Side-chain chemistry in a minibinder against a Latilactobacillus methyltransferase

A binder for this site on the methylated-DNA--[protein]-cysteine S-methyltransferase of Latilactobacillus must accommodate several kinds of chemistry at once. Arginines, hydroxyl and amide groups lie among small nonpolar residues and an aromatic ring, and any polar group that is covered needs a partner to replace the water it loses. The starting point is an acidic minibinder of 76 residues. All structures and binding effects described here are computed, not measured.

Target sequence: MLTIFYGSFSHAGQSFIIAATPKGICFVGSPDGTISELTTFLPQTKLVANQAAIAPYSESLTAYLDGDQATWSLPIDIIGGTPFQRSVWTALQAVPYDQTTTYSALAAQVGHPTAIRAVASAIGRNPLLMIIPCHRVYRKDGQIGGYRGGLELKQTLHQLETQTK

Starting binder: EKKKIKKKFKELFGKGKLSKITLEEFKKFFNSDDEDEFFGELSEEQQDQFLEFIIKFEEKYGIDDFDDFDEDDDDQ

Modelled complex:
Amino acid sequence: MLTIFYGSFSHAGQSFIIAATPKGICFVGSPDGTISELTTFLPQTKLVANQAAIAPYSESLTAYLDGDQATWSLPIDIIGGTPFQRSVWTALQAVPYDQTTTYSALAAQVGHPTAIRAVASAIGRNPLLMIIPCHRVYRKDGQIGGYRGGLELKQTLHQLETQTK
Amino acid sequence: EKKKIKKKFKELFGKGKLSKITLEEFKKFFNSDDEDEFFGELSEEQQDQFLEFIIKFEEKYGIDDFDDFDEDDDDQ
């Protein structure tokens, strides 16, 4: 059974649960999410509370949310995910900080150009909010679409990333 | 009256009978807010199977955009 360290941090009145293995960060929760969200994403793991183990990741996420950091450079350890989900998440990691993409463009990029709903479903299972930038995916008509972190956060992240400081 | 499409998807998925889902039922399921909850109830292996179903279904019908799902009227 894999051991997962977890903890939380707060930003702008919202609390986030995050988790890491010794290899890297493996989970970023929705705003004001609970431990049950973590256990849903990482079933059959041993969860150990350890703020020191997650501190480097929470500091980097705080810097991102403050607008002080545009790229993620700390280790990532994606624990689960189907081959299709992983291909979508990999394609998302290539979407630059100040740019957006569409569900249809991602579908074509992962070799399944008609699989728009399948891509959207894989995006909804993204374990690493903000780090895997599913908030940068919009509908072809420019409408926002869904987001596991909630539409308010998605809009906030878009505004953060499109503003020059 | 409207049947609960999420329940139908769960039943057919558990029986390996998702091939019986119609285009209309597919659109109703993915226009609902229940998808994330449904996925959260599945094991990783089940998610893989369900994603494979979605991919094959979309290849059959050539769906290009979420807007194709928003054209249906839920009126019954």
């Amino acid at each position: 059974m894999l051991t997962i360290f977890y903890g939380s941090f707060s930003h702008a009145g919202q609390s986030f649960i995050i988790a890491a293995t010794p290899k890297g960060i493996c989970f970023v929760g929705s705003p004001d999410g609970t431990i049950s969200e973590l256990t849903t994403f990482l079933p059959q793991t041993k969860l150990v509370a350890n703020q020191a183990a997650i501190a480097p990741y929470s500091e980097s996420l705080t810097a991102y949310l403050d607008g002080d950091q545009a790229t993620w450079s700390l280790p990532i350890d994606i624990i689960g995910g189907t081959p299709f989900q992983r291909s979508v998440w990999t394609a998302l990691q290539a979407v630059p900080y100040d740019q957006t993409t569409t569900y249809s463009a991602l579908a074509a990029q992962v070799g399944h150009p008609t699989a728009i709903r399948a891509v959207a479903s894989a995006i909804g299972r993204n374990p690493l909010l903000m780090i895997i930038p599913c908030h940068r995916v919009y509908r072809k008509d420019g409408q926002i679409g869904g987001y596991r972190g909630g539409l308010e956060l998605k809009q906030t992240l878009h505004q953060l990333e499109t503003q020059t400081k | 009256e409207k049947k609960k499409i999420k329940k139908k998807f769960k039943e057919l998925f558990g029986k390996g009978k998702l091939s019986k889902i119609t285009l209309e039922e597919f659109k109703k399921f993915f226009n609902s807010d229940d998808e994330d909850e449904f996925f959260g109830e599945l094991s990783e292996e089940q998610q893989d199977q369900f994603l494979e179903f979605i991919i094959k279904f979309e290849e059959k019908y050539g769906i290009d955009d979420f807007d194709d799902f928003d054209e249906d009227d839920d009126d019954q």

Each design adds mutations to the working design, the best so far, and is compared with it. Mutations always refer to the binder.

(1) Predicted affinity for the F30M+F66D variant goes down sharply. F30, in helix 2, rests against target R117, while the loop residue F66 lies against target Y103, I116, R117, A120 and R139. The variant has no reliable pose. Losing two aromatic rings around one arginine is a plausible cause, though their shares cannot be separated.

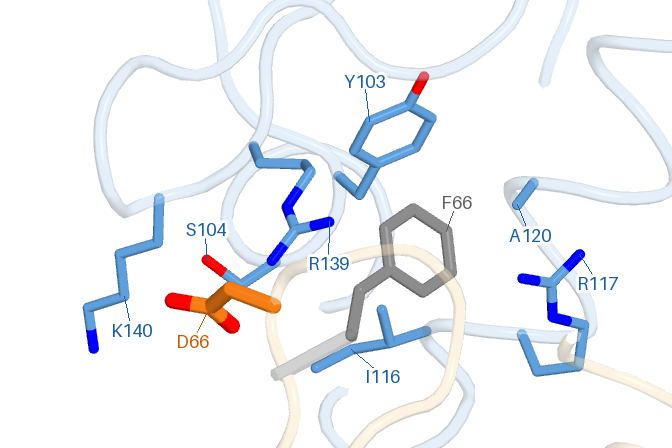
F66D overlaid on the earlier pose near target Y103, I116, R117 and R139, with the old side chain gray, the new one orange and target residues blue. Each close-up shows one of several predicted models, with close polar atoms joined by dashes; some don't hold up in repeat predictions, and the text doesn't count them.

(2) Were the binder to take on D48V+I55L, the predicted result would be a large loss of binding. In helix 4, D48 touches target T82, and I55 fits against target F84, H112, A115 and A118. No dependable complex emerges. Leucine's different branching may fit poorly, or valine may be a poor replacement for the acid.

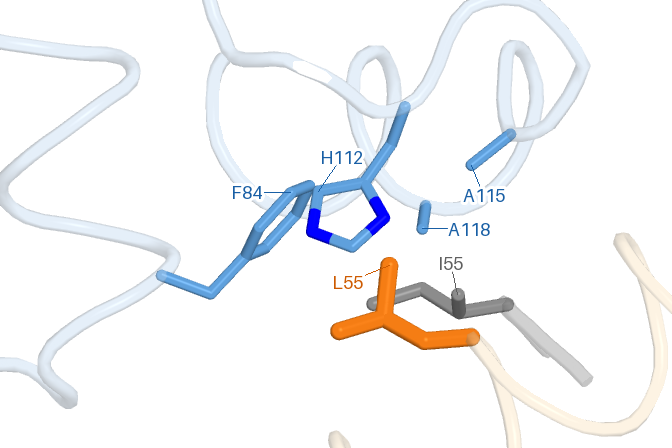
I55L beside target F84, H112, A115 and A118.

(3) When I54V+F66Y is introduced into the working design, modelled binding is weakened. I54, in helix 4, contacts target R117 and A118. Valine shortens that side chain, and tyrosine adds a hydroxyl to the closely surrounded ring at 66. Either could disturb packing, but the variant's placement is too uncertain to tell.

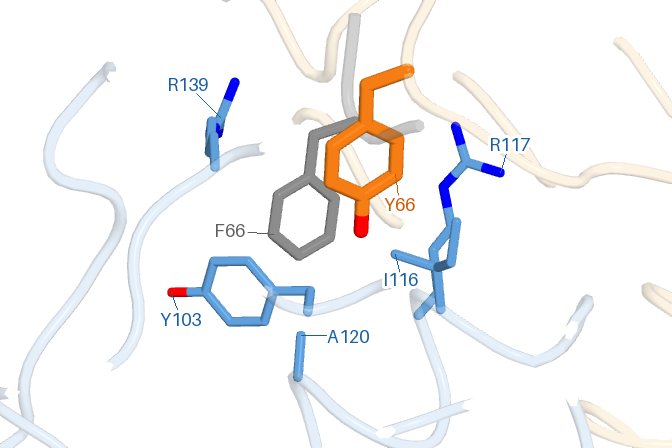
F66Y among target Y103, I116, R117, A120 and R139.

(4) Predicted affinity for Q47N+I54Q goes down. Q47, in helix 4, hydrogen-bonds to target Q85, which the shorter asparagine may not reach. Glutamine at 54 puts a polar amide where hydrocarbon met target A118. Without a trustworthy pose, both explanations remain conjecture.

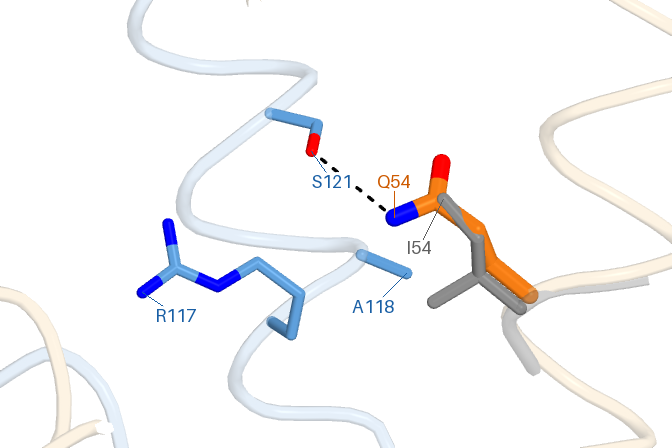
I54Q near target R117, A118 and S121.

(5) Adopting D64Y+D65E would bring a large loss of predicted binding. These loop aspartates only graze the target, D64 at S104 and I116, and D65 at I116 and K140. The variant cannot be placed reliably, and such marginal contacts do not explain the loss.

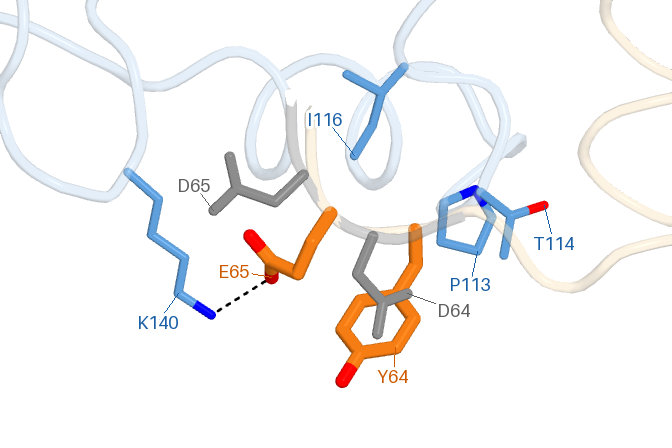
D64Y+D65E near target P113, T114, I116 and K140.

(6) With L51E+D64I introduced, modelled binding is improved, and this becomes the working design. L51, in helix 4, lies against target T82, F84 and Q85. Glutamate keeps all three contacts and adds hydrogen bonds to T82 and Q85, apparently suiting a patch that offers polar partners beside a ring. I64 makes no lasting contact, and binder F66 loses target I116. The new bonds are the likelier source of the gain, although E51 is not tested alone.

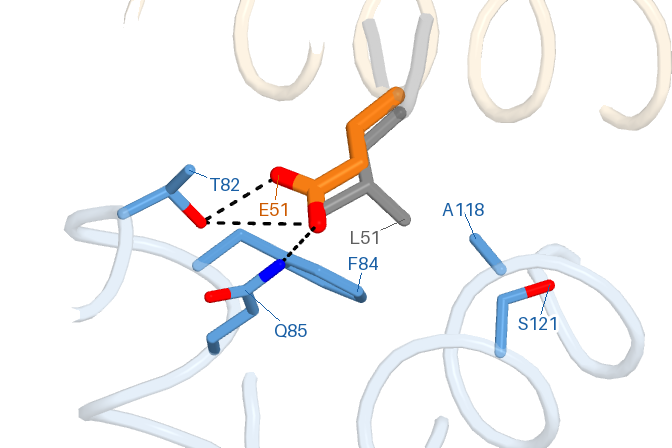
L51E beside target T82, F84 and Q85.

(7) Predicted affinity for D36Q+G40N goes down. In helix 3, D36 has no stable contact and G40 only brushes target R125. Q36 now meets target F41, and N40 hydrogen-bonds to the backbone of target T40. The pose shifts, however, and binder F39 loses target S121 while binder E44 loses its packing and hydrogen bond with target G81. These losses may outweigh the additions.

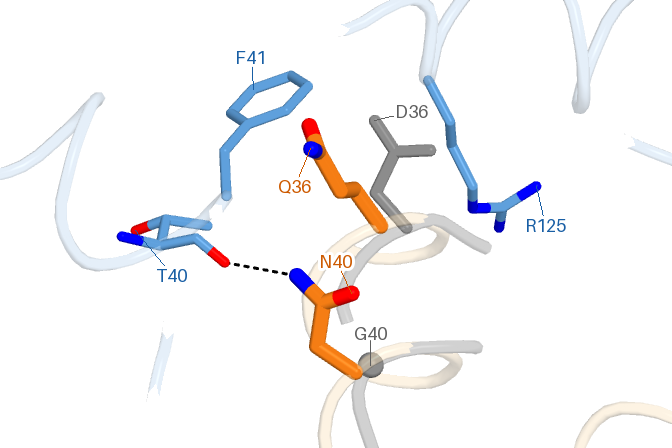
D36Q+G40N near target T40, F41 and R125, with the old binder overlaid on the new pose.

(8) Were the binder to acquire I55M+D75H, the expected result would be a loss of binding. Methionine keeps the contacts of I55 with target F84 and H112 and adds A115, while position 75, in helix 5, makes no lasting contact in either form. The pose shifts, but the contacts themselves do not account for the decline.

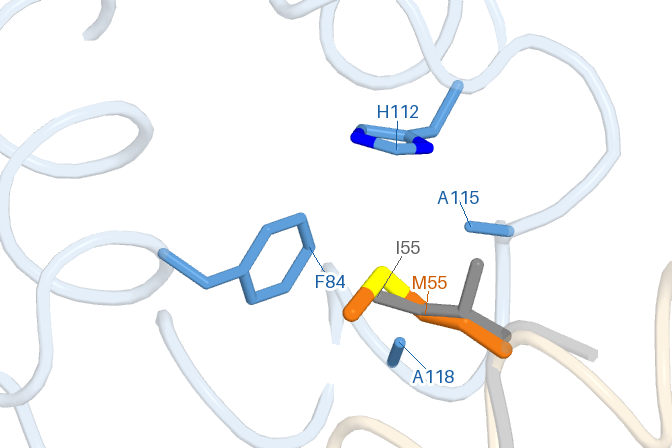
I55M beside target F84, H112, A115 and A118.

(9) When E51K+E59Q is introduced, computed binding is greatly weakened, leaving no credible pose. Lysine replaces the carboxylate bonded to target T82 and Q85 with an amine that cannot accept hydrogen bonds. Since E59, in helix 4, only skims target H112 and T114, the charge reversal at 51 is the stronger suspect.

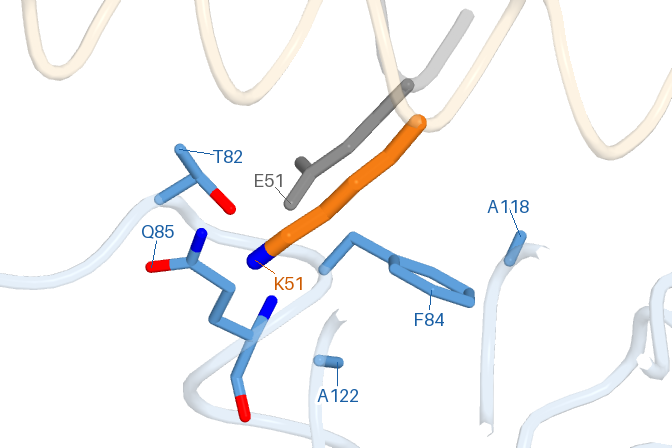
E51K overlaid on the earlier pose near target T82, F84 and Q85.

(10) Predicted affinity for F39L+I63L goes down. In helix 3, F39 contacts target S121, whereas the smaller leucine contacts R125 instead. Loop position 63 grazes target T114 with either side chain. These modest changes do not reveal which mutation is responsible.

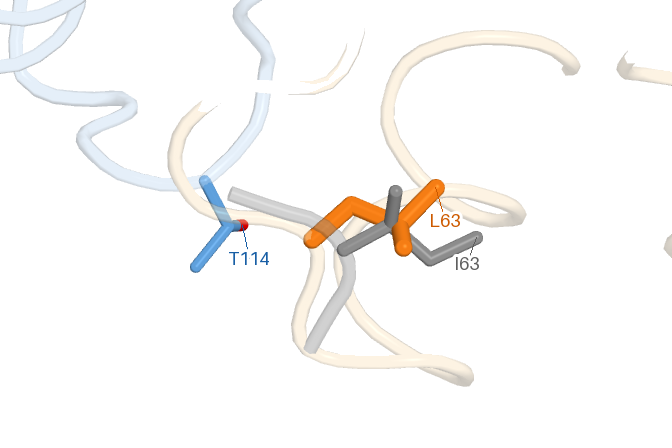
I63L near target T114.

(11) Taking on E51P+E59W would cause a large loss of predicted binding, with no well-defined complex. Proline cannot make the side-chain hydrogen bonds to target T82 and Q85 and is likely to distort helix 4. Tryptophan also adds considerable bulk near target H112 and T114, so either mutation could contribute.

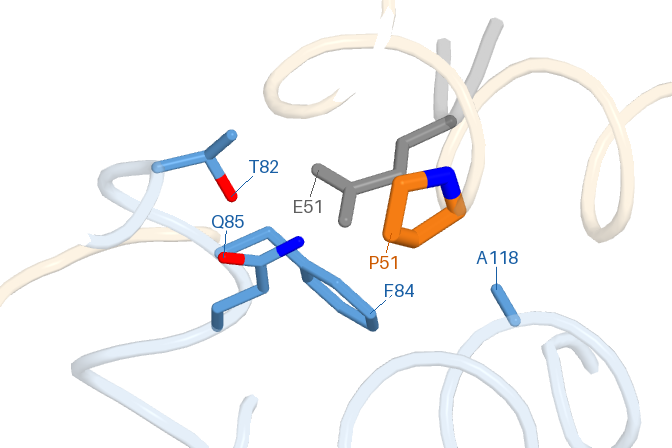
E51P overlaid on the earlier pose near target T82, F84 and Q85.

(12) When E58D+D75K enters the working design, modelled binding is greatly weakened. E58, in helix 4, contacts target T114, A115 and R117 and hydrogen-bonds to the backbone of I116, R117 and A118. Its carboxylate appears to cap the exposed NH groups at the start of a target helix, and aspartate, one methylene shorter, may fall short of them. D75 has no stable contact, and the variant has no reliable pose.

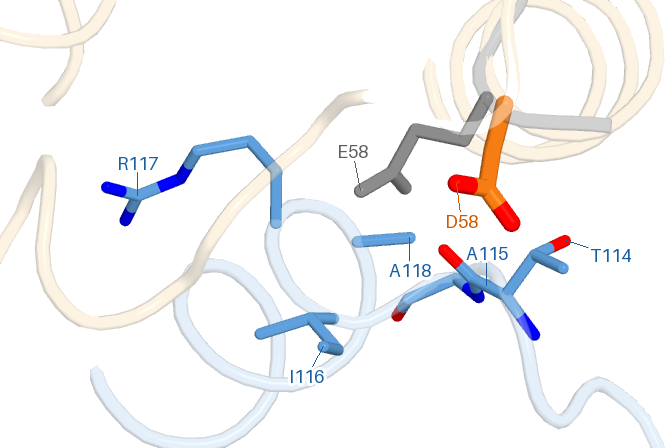
E58D overlaid on the earlier pose beside target T114 through A118.

(13) Predicted affinity for E58D+E71L goes down sharply, again without a dependable pose. E71, in helix 5, has no persistent target contact. Two large losses now share E58D, each paired with a different noncontacting position, which suggests that reaching the target backbone takes the length of glutamate as well as its charge.

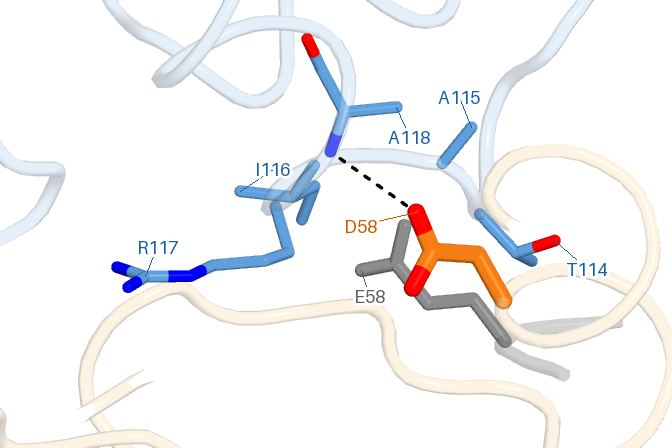
E58D beside target T114 through A118.

(14) Were the binder to take on G40N+E44I, the predicted result would be improved binding, and both mutations are carried forward. N40 contacts target T40 and hydrogen-bonds to R125, which glycine only brushed. In helix 4, I44 trades the glutamate's contact with target G80 and its hydrogen bond to G81 for packing against G81 and T82. The pose shifts, and binder D74 and D75 form salt bridges with target K140. G40N also appears in design 7, so its value may depend on its companion and the pose.

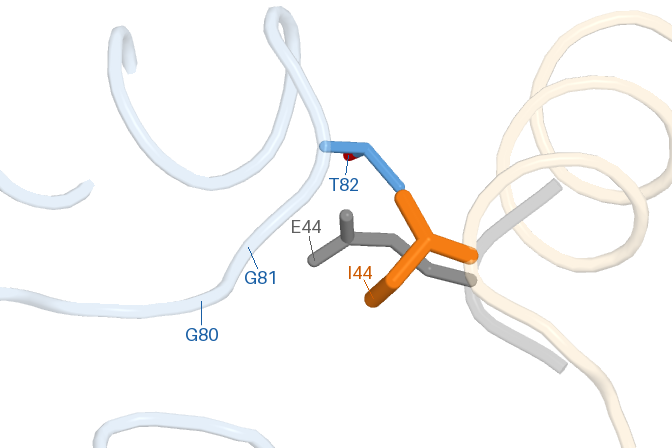
E44I near target G80, G81 and T82.

(15) When F26D+D74S is introduced, computed binding is greatly weakened. F26, in helix 2, rests against target R117, and D74, in helix 5, pairs with target K140. The variant removes both the ring and the salt-bridging acid and cannot be placed with confidence. Aspartate might also destabilize helix 2.

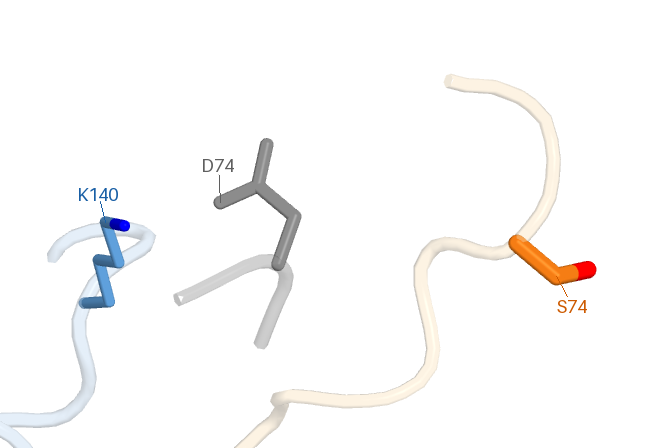
D74S overlaid on the earlier pose near target K140.

(16) Predicted affinity for D36Q+I54M goes up, making this the working design. Where D36 only grazed target R125, Q36 bonds to it through both side chain and backbone, hydrogen-bonds to the S121 backbone and lies against G124. M54 keeps target A118 but loses R117. Binder E58 also loses its packing on target T114, F69 its backbone bond to R139, and D74 its salt bridge to K140. The glutamine network plausibly outweighs these losses, though it is not isolated. In design 7, Q36 meets target F41 instead, so the setting evidently matters.

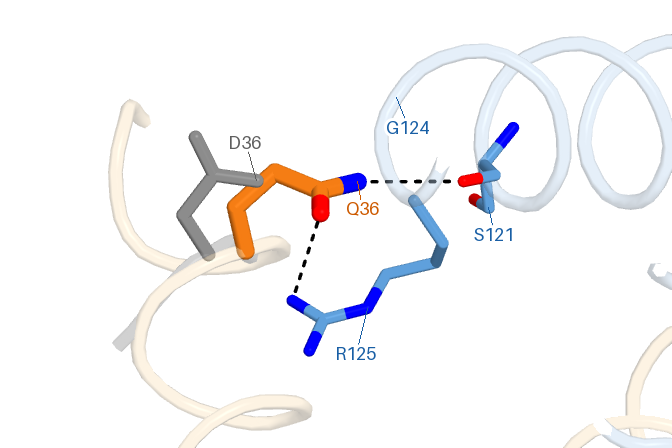
D36Q beside target S121, G124 and R125.

(17) Adopting F39W+E58R would bring a large loss of expected binding, and no credible complex is found. Arginine cannot accept hydrogen bonds from the backbone of target I116, R117 and A118, and it brings positive charge toward R117. This fits the proposed capping role of E58, although tryptophan at 39 may also crowd target S121 and R125.

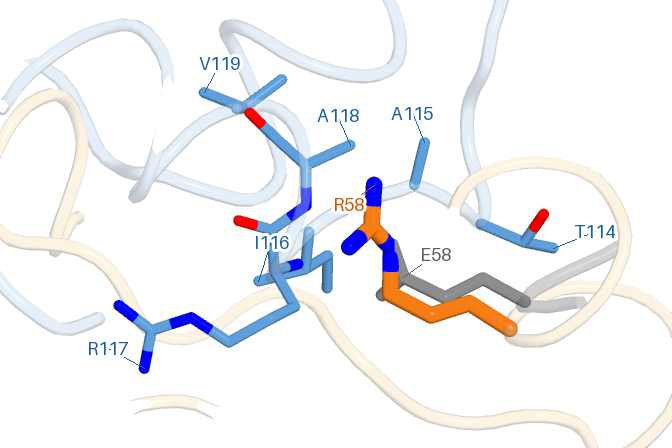
E58R overlaid on the earlier pose beside target T114 through V119.

(18) When E24K+F39L is introduced, modelled binding is left essentially unchanged, and the working design stands. Position 24, in helix 2, makes no lasting contact either way. L39 keeps target R125 but loses S121, which binder M54 now touches, and binder D67 comes near the like-charged target D141. Leucine seems tolerable here, so the loss in design 10 may reflect I63L or the earlier setting.

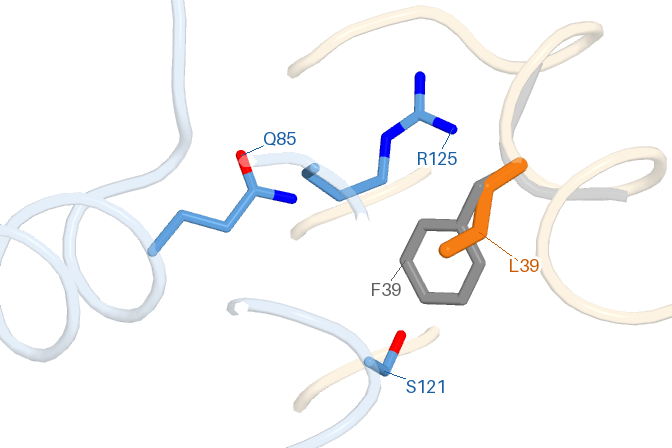
F39L near target Q85, S121 and R125.

The best design overall is design 16, which carries D36Q+G40N+E44I+L51E+I54M+D64I. It has a confidently modelled interface and is predicted to bind far better than the starting binder.

Final binder: EKKKIKKKFKELFGKGKLSKITLEEFKKFFNSDDEQEFFNELSIEQQDQFEEFMIKFEEKYGIIDFDDFDEDDDDQ

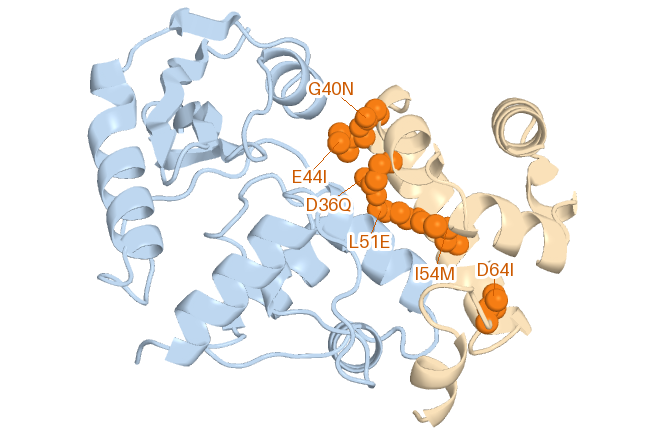
The final complex, with the target pale blue, the binder pale orange and side chains that differ from the start shown as orange spheres.

Although every mutation is tested in a pair, the predictions favor a consistent arrangement. Helix 4 carries much of the interface, with glutamate at 58 reaching the backbone of target I116 to A118, and glutamate at 51 and glutamine at 47 bonding to the T82 and Q85 patch. Nonpolar side chains supply the packing: I44 on target G81 and T82, M54 on A118, and I55 on F84 and H112.

Around target R117, the predictions favor keeping the rings of binder F30 and F66 and the acids E35 and D68, with F69 against target R139. Target R125 is met by neutral amides at binder positions 36 and 40, favored once I44 is present, and by phenylalanine or perhaps leucine at 39. They disfavor shortening E58 or reversing its charge, placing lysine or proline at 51, and replacing the rings near R117 with aspartate. Added contacts alone are a poor guide, since a shift in pose can cost others elsewhere.